Designing a nanobody against a mycobacterial TPM domain-containing protein

The target is a TPM domain-containing protein from Mycobacterium, possibly just one domain of it. Its binding site combines strand residues with nearby helices and loops.

Target sequence: MLSPDERREVERALAALRDGRGIRLWVVYVKDFGGLKPFRWAEDTMRANGFGETDAILAVATEDRTFSFRVPGAAINGTGIDVETIRRDGIGPAVARREWPRAAIAAARGLNMTPG

Starting nanobody: QVQLQESGGGLVQAGGSLRLSCTYSGQRSNSYIMGWFRQAPGKERETVATINTRSGSTQYADAVKGRFTISRDNAKDTVYLEMNSLKPEDTAVYYCASEIGLNTGPSLWNWGQGTQVTVSS

Co-folded model of the target and the binder:
Amino acid sequence: MLSPDERREVERALAALRDGRGIRLWVVYVKDFGGLKPFRWAEDTMRANGFGETDAILAVATEDRTFSFRVPGAAINGTGIDVETIRRDGIGPAVARREWPRAAIAAARGLNMTPG
Amino acid sequence: QVQLQESGGGLVQAGGSLRLSCTYSGQRSNSYIMGWFRQAPGKERETVATINTRSGSTQYADAVKGRFTISRDNAKDTVYLEMNSLKPEDTAVYYCASEIGLNTGPSLWNWGQGTQVTVSS
Repeated sequence: MLSPDERREVERALAALRDGRGIRLWVVYVKDFGGLKPFRWAEDTMRANGFGETDAILAVATEDRTFSFRVPGAAINGTGIDVETIRRDGIGPAVARREWPRAAIAAARGLNMTPG
Repeated sequence: QVQLQESGGGLVQAGGSLRLSCTYSGQRSNSYIMGWFRQAPGKERETVATINTRSGSTQYADAVKGRFTISRDNAKDTVYLEMNSLKPEDTAVYYCASEIGLNTGPSLWNWGQGTQVTVSS
């Protein structure tokens, strides 16, 4: 799945996001979403794991090449961050190409950007 | 989604023993990690023990080392927690959990419903 170096790179991006914006981004890879729509799977998982207002998730179904990127509004309120741009320009292309670490890095760095 | 069913909780005197069981079905994870967690009133849920159901590797919280044993029976799709030398501070709801997928940060879990363990003085 991810090499040791790729895992370390992702972990650095997640740590930088936490340090920079106080957001904990949870990245999980599964084979598929078990027949659920990606949005539903991610929301069920967040609820079951007690996600707070600064907890975001990137869930990737690697066999389907689908994903859900769920970011609480409270975590990015007032920042100008456009989550749909991160999905469309960062995460989506990486997932489509099976570039699993790049998808996670795009999510983390996208949330840690200072919009213009 | 994996379904988890705990059993074996109850009331026991200090120094006593209990065996918890967790039967699992419906597996959709790249992870073989299962575990027991506990949550006492007013406290956060904490890890008690984990097991890799494929390799048999185990890990334990310091507070339970030497007293608790996690094990598996793959033929029955069951994970156990043998609890010996129980203390009042072991009183908690015990949850079986199955790790979701492959995580690159903190782990996410599917949770069972929980089983109450009460240890009286």

Every structure and binding effect here comes from a model's prediction and assessment of the interface, not from measurement. Numbering is sequential along each chain, with no antibody scheme. Target residues are marked as such, and all others belong to the binder.

The starting design, the first lead, relies mainly on CDR3. Leu102 and Thr104 form backbone hydrogen bonds with target Tyr29 and Val27, while Ile100, Pro106 and Leu108 cover a surface that includes target Trp26, Val28, Trp41 and Phe51.

Q: What does p.Gly101Glu, in CDR3, do to binding?

A: Predicted affinity decreases. Glycine grazes target Val28, Tyr29 and Val30, whereas glutamate finds no lasting partner. The Arg28 salt bridge to target Asp32 and the Trp111 hydrogen bond to target Asn49 also disappear. A charged side chain may fit poorly beside this largely nonpolar strand.

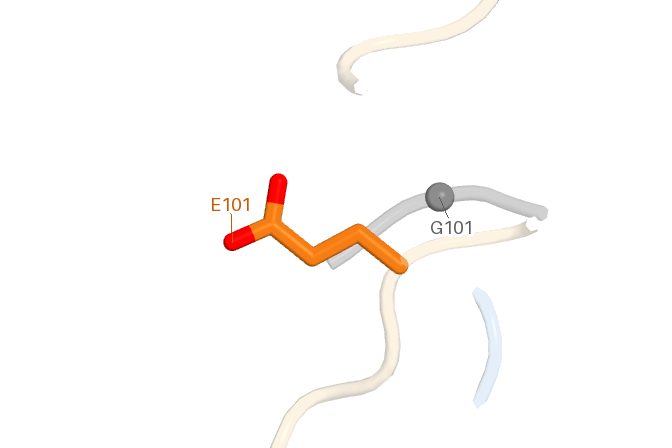
Close-up of p.Gly101Glu with the old binder laid onto the new pose, old side chain gray and new orange; target residues, blue in other close-ups, are too distant to draw. Each close-up shows one of several predicted models, with close polar atoms joined by dashes; the description keeps to bonds found in a majority of the models.

Q: How does the CDR3 mutation p.Pro106Met fare?

A: The design is predicted to bind more weakly. Proline rests against target Trp26, but the methionine design cannot be placed reliably. The loss of a rigid ring that shapes the loop is only a possible explanation.

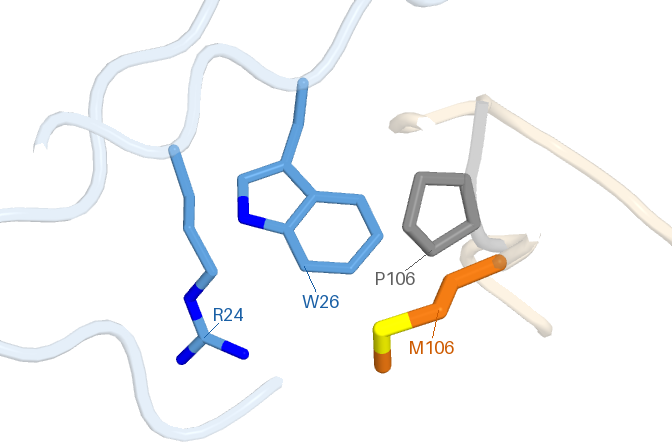
The p.Pro106Met site with target Arg24 and Trp26.

Q: What follows from p.Asn30Glu/p.Leu102Phe, in CDR1 and CDR3?

A: Predicted affinity increases, making this the current lead. Asn30 only brushes the target, while Glu30 packs against target Lys31, whose positive charge may suit it. Phe102 keeps the backbone bond to target Tyr29, although leucine's packing on target Met1 and the Arg28 salt bridge are lost. Neither mutation can be credited alone.

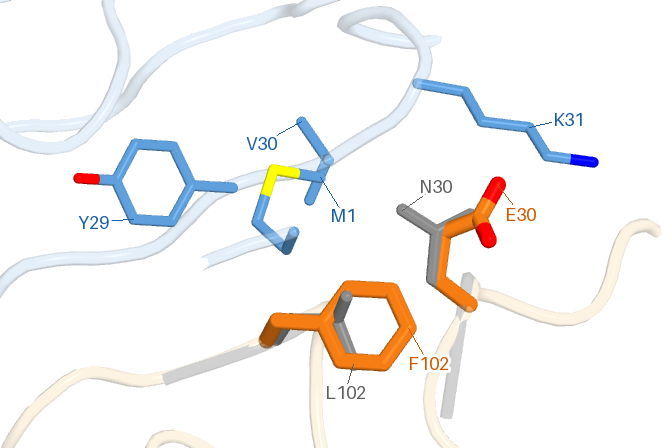
Mutations p.Asn30Glu/p.Leu102Phe with target Met1, Tyr29, Val30 and Lys31.

Q: What happens with p.Gly101Ile/p.Ser107Phe, both in CDR3?

A: Predicted affinity decreases sharply. In the current lead, Gly101 skims the target strand and Ser107 skims target Trp26. Bulky replacements might crowd the loop, but there is no dependable pose to check this against.

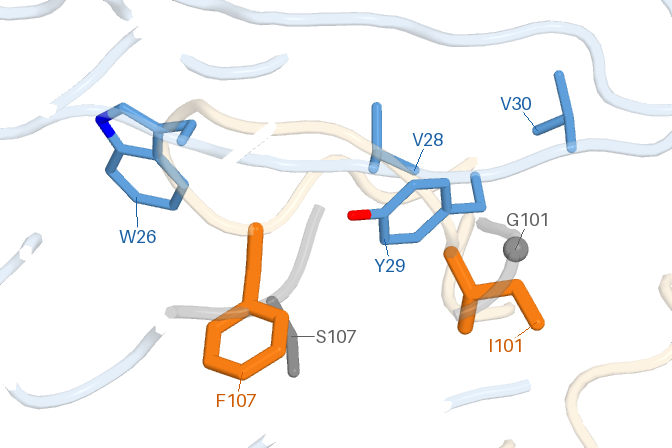
Mutations p.Gly101Ile/p.Ser107Phe laid onto the earlier pose, with target Trp26, Val28, Tyr29 and Val30.

Q: And another CDR3 pair, p.Asn103Asp/p.Ser107Ile?

A: This design is predicted to bind far more weakly. Asn103 lightly touches target Arg7, Val27 and Val28, as Ser107 does target Trp26. Aspartate might seem a natural partner for the arginine, but the new pose is too uncertain for contacts to explain the result.

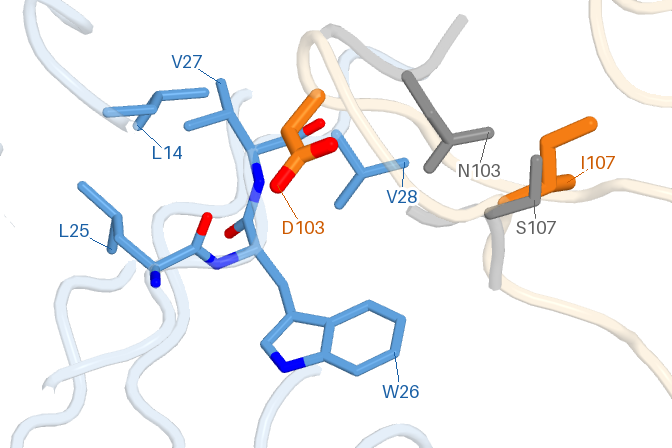
Mutations p.Asn103Asp/p.Ser107Ile laid onto the earlier pose, with target Leu14, Trp26, Val27 and Val28.

Q: What is the effect of two CDR3 serines, p.Gly105Ser/p.Leu108Ser?

A: Predicted affinity decreases greatly, and no reliable pose emerges. Gly105 has no stable contact, but Leu108 lies against target Trp26, Val28, Asn49 and Phe51. Small, polar serine probably cannot replace that packing, though losing glycine's flexibility could also matter.

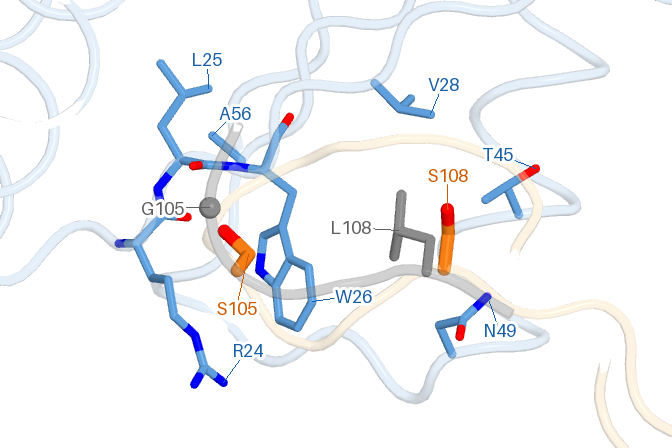
Mutations p.Gly105Ser/p.Leu108Ser laid onto the earlier pose, with target Trp26, Val28, Thr45 and Asn49.

Q: How does p.Thr104Val, in CDR3, compare with the current lead?

A: It is predicted to bind much more tightly and becomes the current lead. Valine keeps threonine's packing on target Val10 and its backbone bond to target Val27, and now packs against that residue too. Leu108 also reaches target Thr45. Exchanging a hydroxyl for a methyl preserves the branched shape and likely suits these hydrophobic neighbors better.

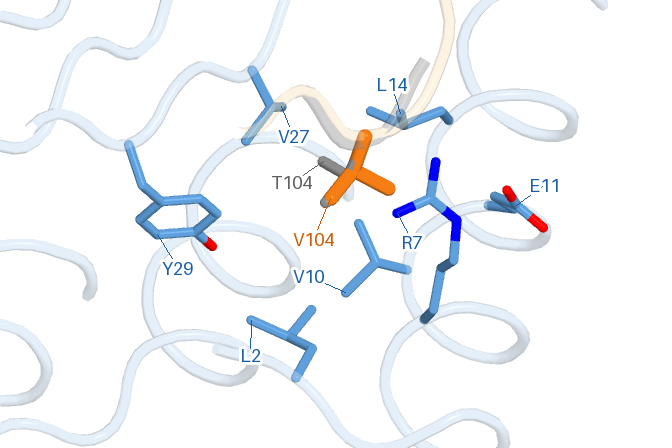
The p.Thr104Val site with target Leu2, Val10, Leu14, Val27 and Tyr29.

Q: What does p.Leu108Arg, further along CDR3, do?

A: Predicted affinity decreases steeply. Arginine still meets target Trp26 and Asn49, but gives up target Val28, Thr45 and Phe51 and brings its charge near target Arg24. Despite new contacts elsewhere with target Trp26, Pro106 loses its packing and Trp109 its hydrogen bond. Poorer hydrophobic fit and charge repulsion are both plausible causes.

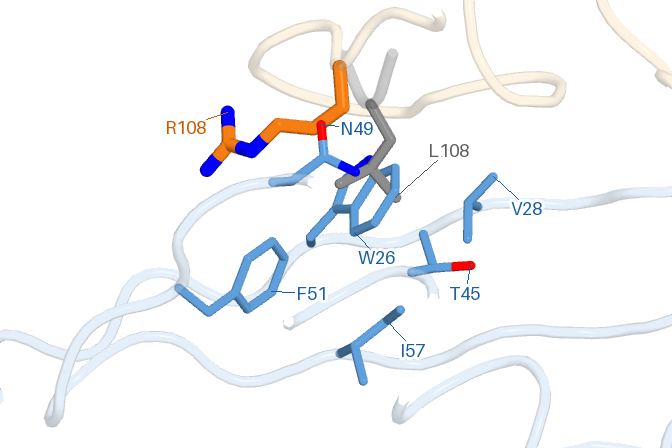
The p.Leu108Arg site with target Trp26, Val28, Thr45, Asn49 and Phe51.

Q: What if p.Phe102Leu/p.Val104Thr restores the starting CDR3?

A: Binding is predicted to be much weaker. In the current lead, Phe102 covers target Met1, Leu2 and Tyr29, while leucine packs only on the first. Thr104 trades target Val10 and Val27 for target Tyr29. Both backbone bonds survive, which suggests that side-chain packing makes the difference.

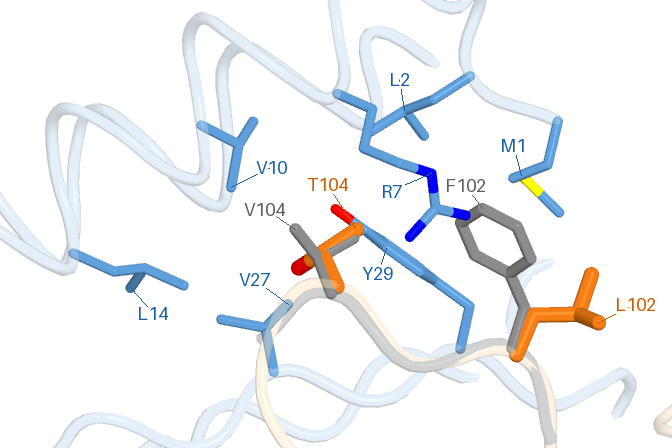
Mutations p.Phe102Leu/p.Val104Thr with target Met1, Leu2, Val10, Val27 and Tyr29.

Q: What comes of p.Glu30Phe/p.Thr53Ile, in CDR1 and CDR2?

A: Predicted affinity increases, and both mutations join the current lead. Phe30 loses glutamate's hydrogen bond to the target Lys31 backbone but extends its packing from target Val30 and Lys31 to target Met1 and Tyr29. Ser29 now supplies that bond and packs alongside. Position 53 has no steady contact either way, so CDR1 is the likelier source of the gain, though the mutations are not tested separately.

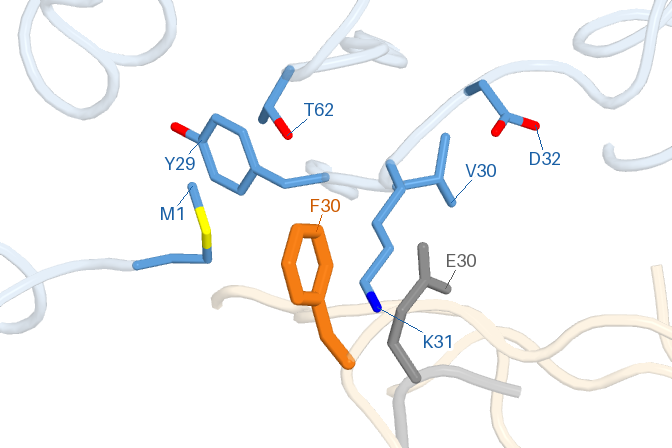
The p.Glu30Phe site with target Met1, Tyr29, Val30 and Lys31.

Q: How does p.Arg28Lys/p.Val104Gly, in CDR1 and CDR3, turn out?

A: The design is predicted to bind far more weakly. Glycine loses valine's packing and backbone bond, merely brushing target Glu11, Leu14 and Arg18, while Lys28 loses arginine's faint touch on target Lys31. The pose shifts and CDR1 sheds contacts, perhaps because the hydrophobic anchor at 104 is gone.

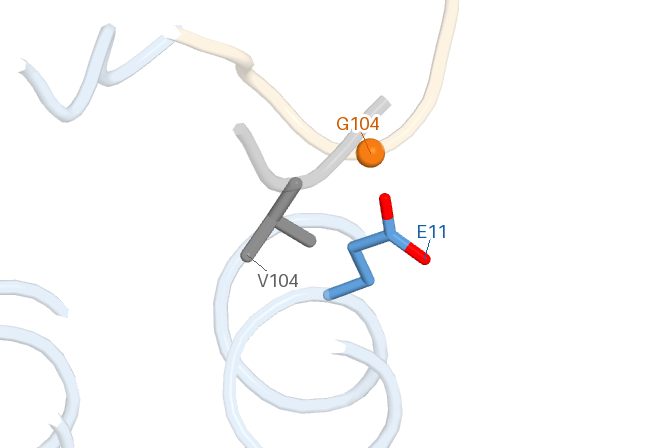
The p.Val104Gly site with target Glu11, the old binder laid onto the new pose.

Q: What do two acidic CDR3 residues, p.Asn103Glu/p.Pro106Asp, bring?

A: They bring a large decrease in predicted affinity. Glu103 exchanges a backbone hydrogen bond to target Arg7 for a salt bridge with target Arg18 and packing on target Arg24 and Trp26. Asp106, like proline, contacts target Trp26. However, the binder shifts, and Phe30 leaves target Val30 and Lys31. The new salt bridge apparently cannot offset the rearrangement.

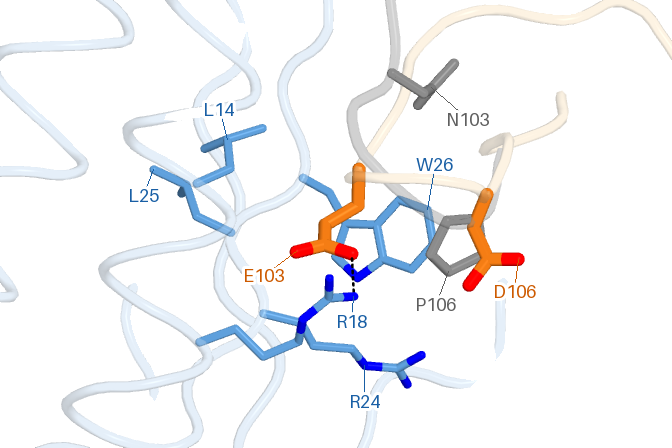
Mutations p.Asn103Glu/p.Pro106Asp with target Arg18, Arg24 and Trp26, the old binder laid onto the new pose.

Q: What about p.Phe102Met/p.Val104Trp in CDR3?

A: Predicted affinity decreases. Both backbone bonds persist, and Trp104 adds target Leu2, Arg7 and Tyr29 to valine's contacts, while Met102 loses packing on target Leu2 and Tyr29. Tryptophan may be too large, or the ring at 102 may be missed; this pair cannot distinguish the two.

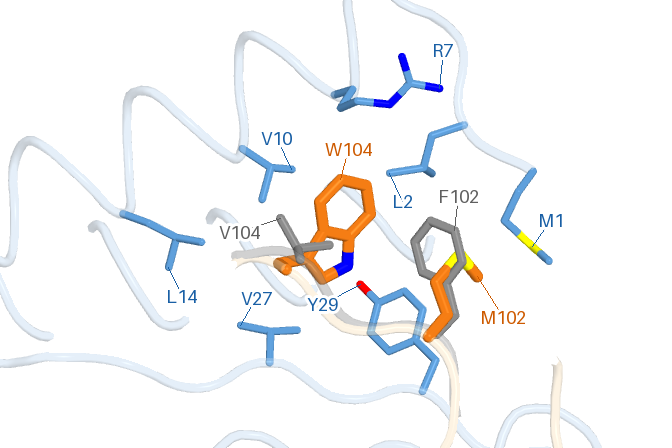
Mutations p.Phe102Met/p.Val104Trp with target Met1, Leu2, Arg7, Val10, Val27 and Tyr29.

Q: What results from p.Phe30Trp/p.Trp109Thr, in CDR1 and CDR3?

A: Much weaker binding is predicted. Trp30 retains target Met1 and Tyr29 but loses target Val30 and Lys31. Thr109 only grazes target Asn49, to which Trp109 makes a backbone hydrogen bond. The pose moves, and Phe102 loses its backbone bond to target Tyr29. Either mutation could be responsible.

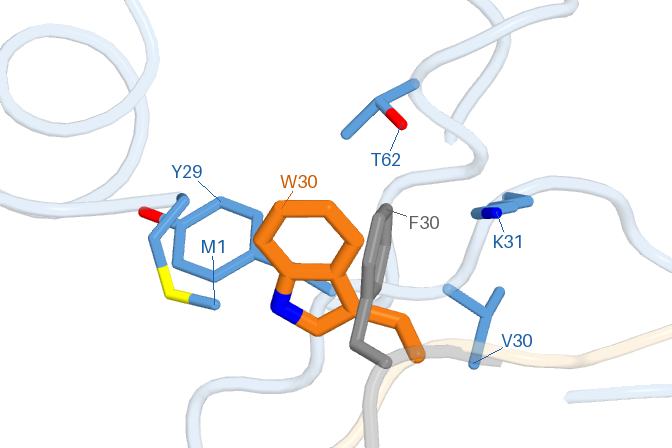
The p.Phe30Trp site with target Met1, Tyr29, Val30 and Lys31.

Q: How does the CDR3 pair p.Gly101Val/p.Pro106Tyr fare?

A: Predicted affinity decreases markedly. Val101 turns glycine's light touch into packing on target Val28, and Tyr106 stays on target Trp26. Arg28 gains bonds to target Lys31 and Asp32, but Ser29 loses its hold on target Val30 and Lys31. Added bulk in CDR3 may be displacing CDR1.

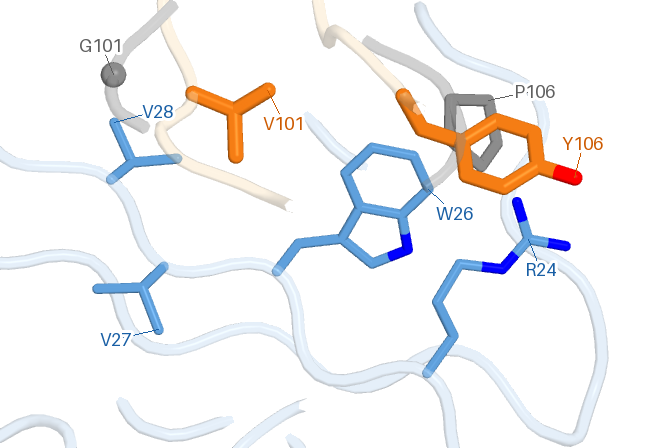
Mutations p.Gly101Val/p.Pro106Tyr with target Arg24, Trp26, Val27 and Val28, the old binder laid onto the new pose.

Q: What does p.Gly101Ala do by itself?

A: This design is predicted to bind much more weakly. Alanine also packs on target Val28, and Ser29 again loses its packing and hydrogen bond, although Phe30 gains target Thr62. Since one methyl group is enough, the loop probably needs glycine's small size or backbone freedom.

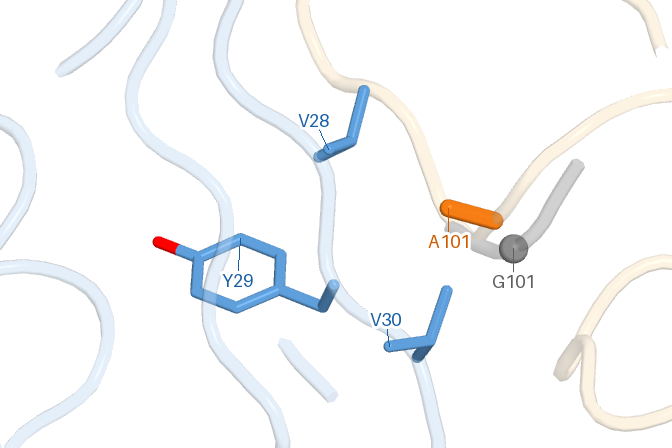
The p.Gly101Ala site with target Val28, Tyr29 and Val30.

Q: What happens with p.Ser29Ala/p.Phe30Leu in CDR1?

A: Predicted affinity decreases. Lacking a hydroxyl, Ala29 loses serine's bond to the target Lys31 backbone, and its packing goes too. Leu30 keeps target Val30 and Lys31 but no longer reaches target Met1 and Tyr29. Both losses may contribute.

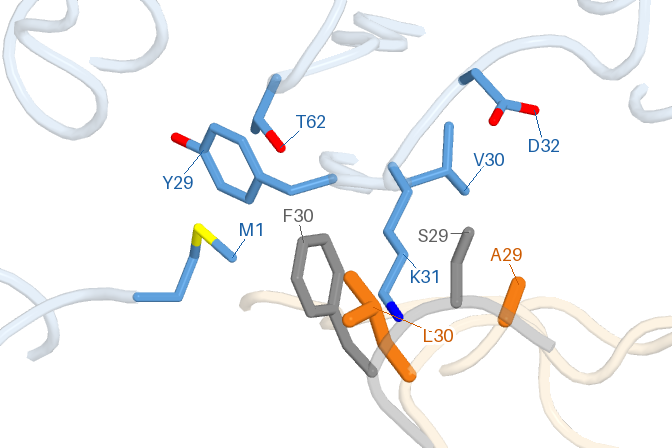
Mutations p.Ser29Ala/p.Phe30Leu with target Met1, Tyr29, Val30 and Lys31.

The best design overall carries p.Asn30Phe/p.Thr53Ile/p.Leu102Phe/p.Thr104Val. Its interface is confidently modelled, and it is predicted to bind far more tightly than the starting nanobody.

Final sequence: QVQLQESGGGLVQAGGSLRLSCTYSGQRSFSYIMGWFRQAPGKERETVATINIRSGSTQYADAVKGRFTISRDNAKDTVYLEMNSLKPEDTAVYYCASEIGFNVGPSLWNWGQGTQVTVSS

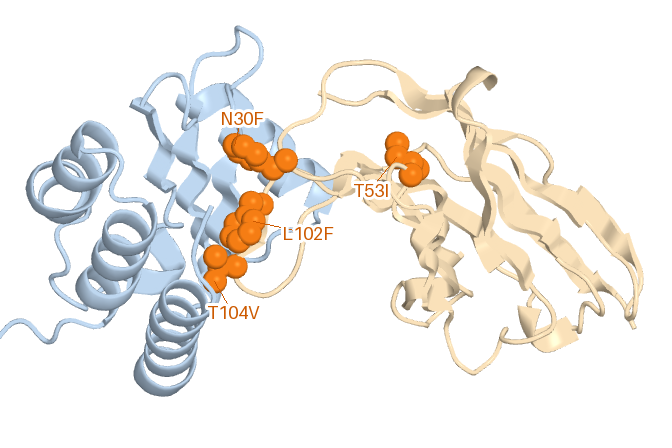
The whole final complex, target pale blue and binder pale orange, with side chains that differ from the start as orange spheres.

The predictions favor a CDR3 that pairs its backbone with target Val27 and Tyr29 and surrounds those bonds with well-fitted hydrophobic side chains. Single mutations give the clearest support to glycine at 101, compact nonpolar valine at 104, proline at 106 against target Trp26, and leucine at 108 against target Trp26, Val28 and Phe51. Paired mutations suggest phenylalanine at 30 and 102, both near target Met1 and Tyr29, and a hydrogen-bonding serine at 29. Hydrogen bonds from Asn103 to target Arg7, and from Trp109 and framework Trp111 to target Asn49, round out the interface.

The predictions disfavor enlarging 101, a polar side chain at 104 and positive charge at 108. Less certainly, they argue against acidic residues at 103, bulk at 107, and glycine or tryptophan at 104. They favor new contacts mainly when the backbone pairing and the fit of both loops are preserved.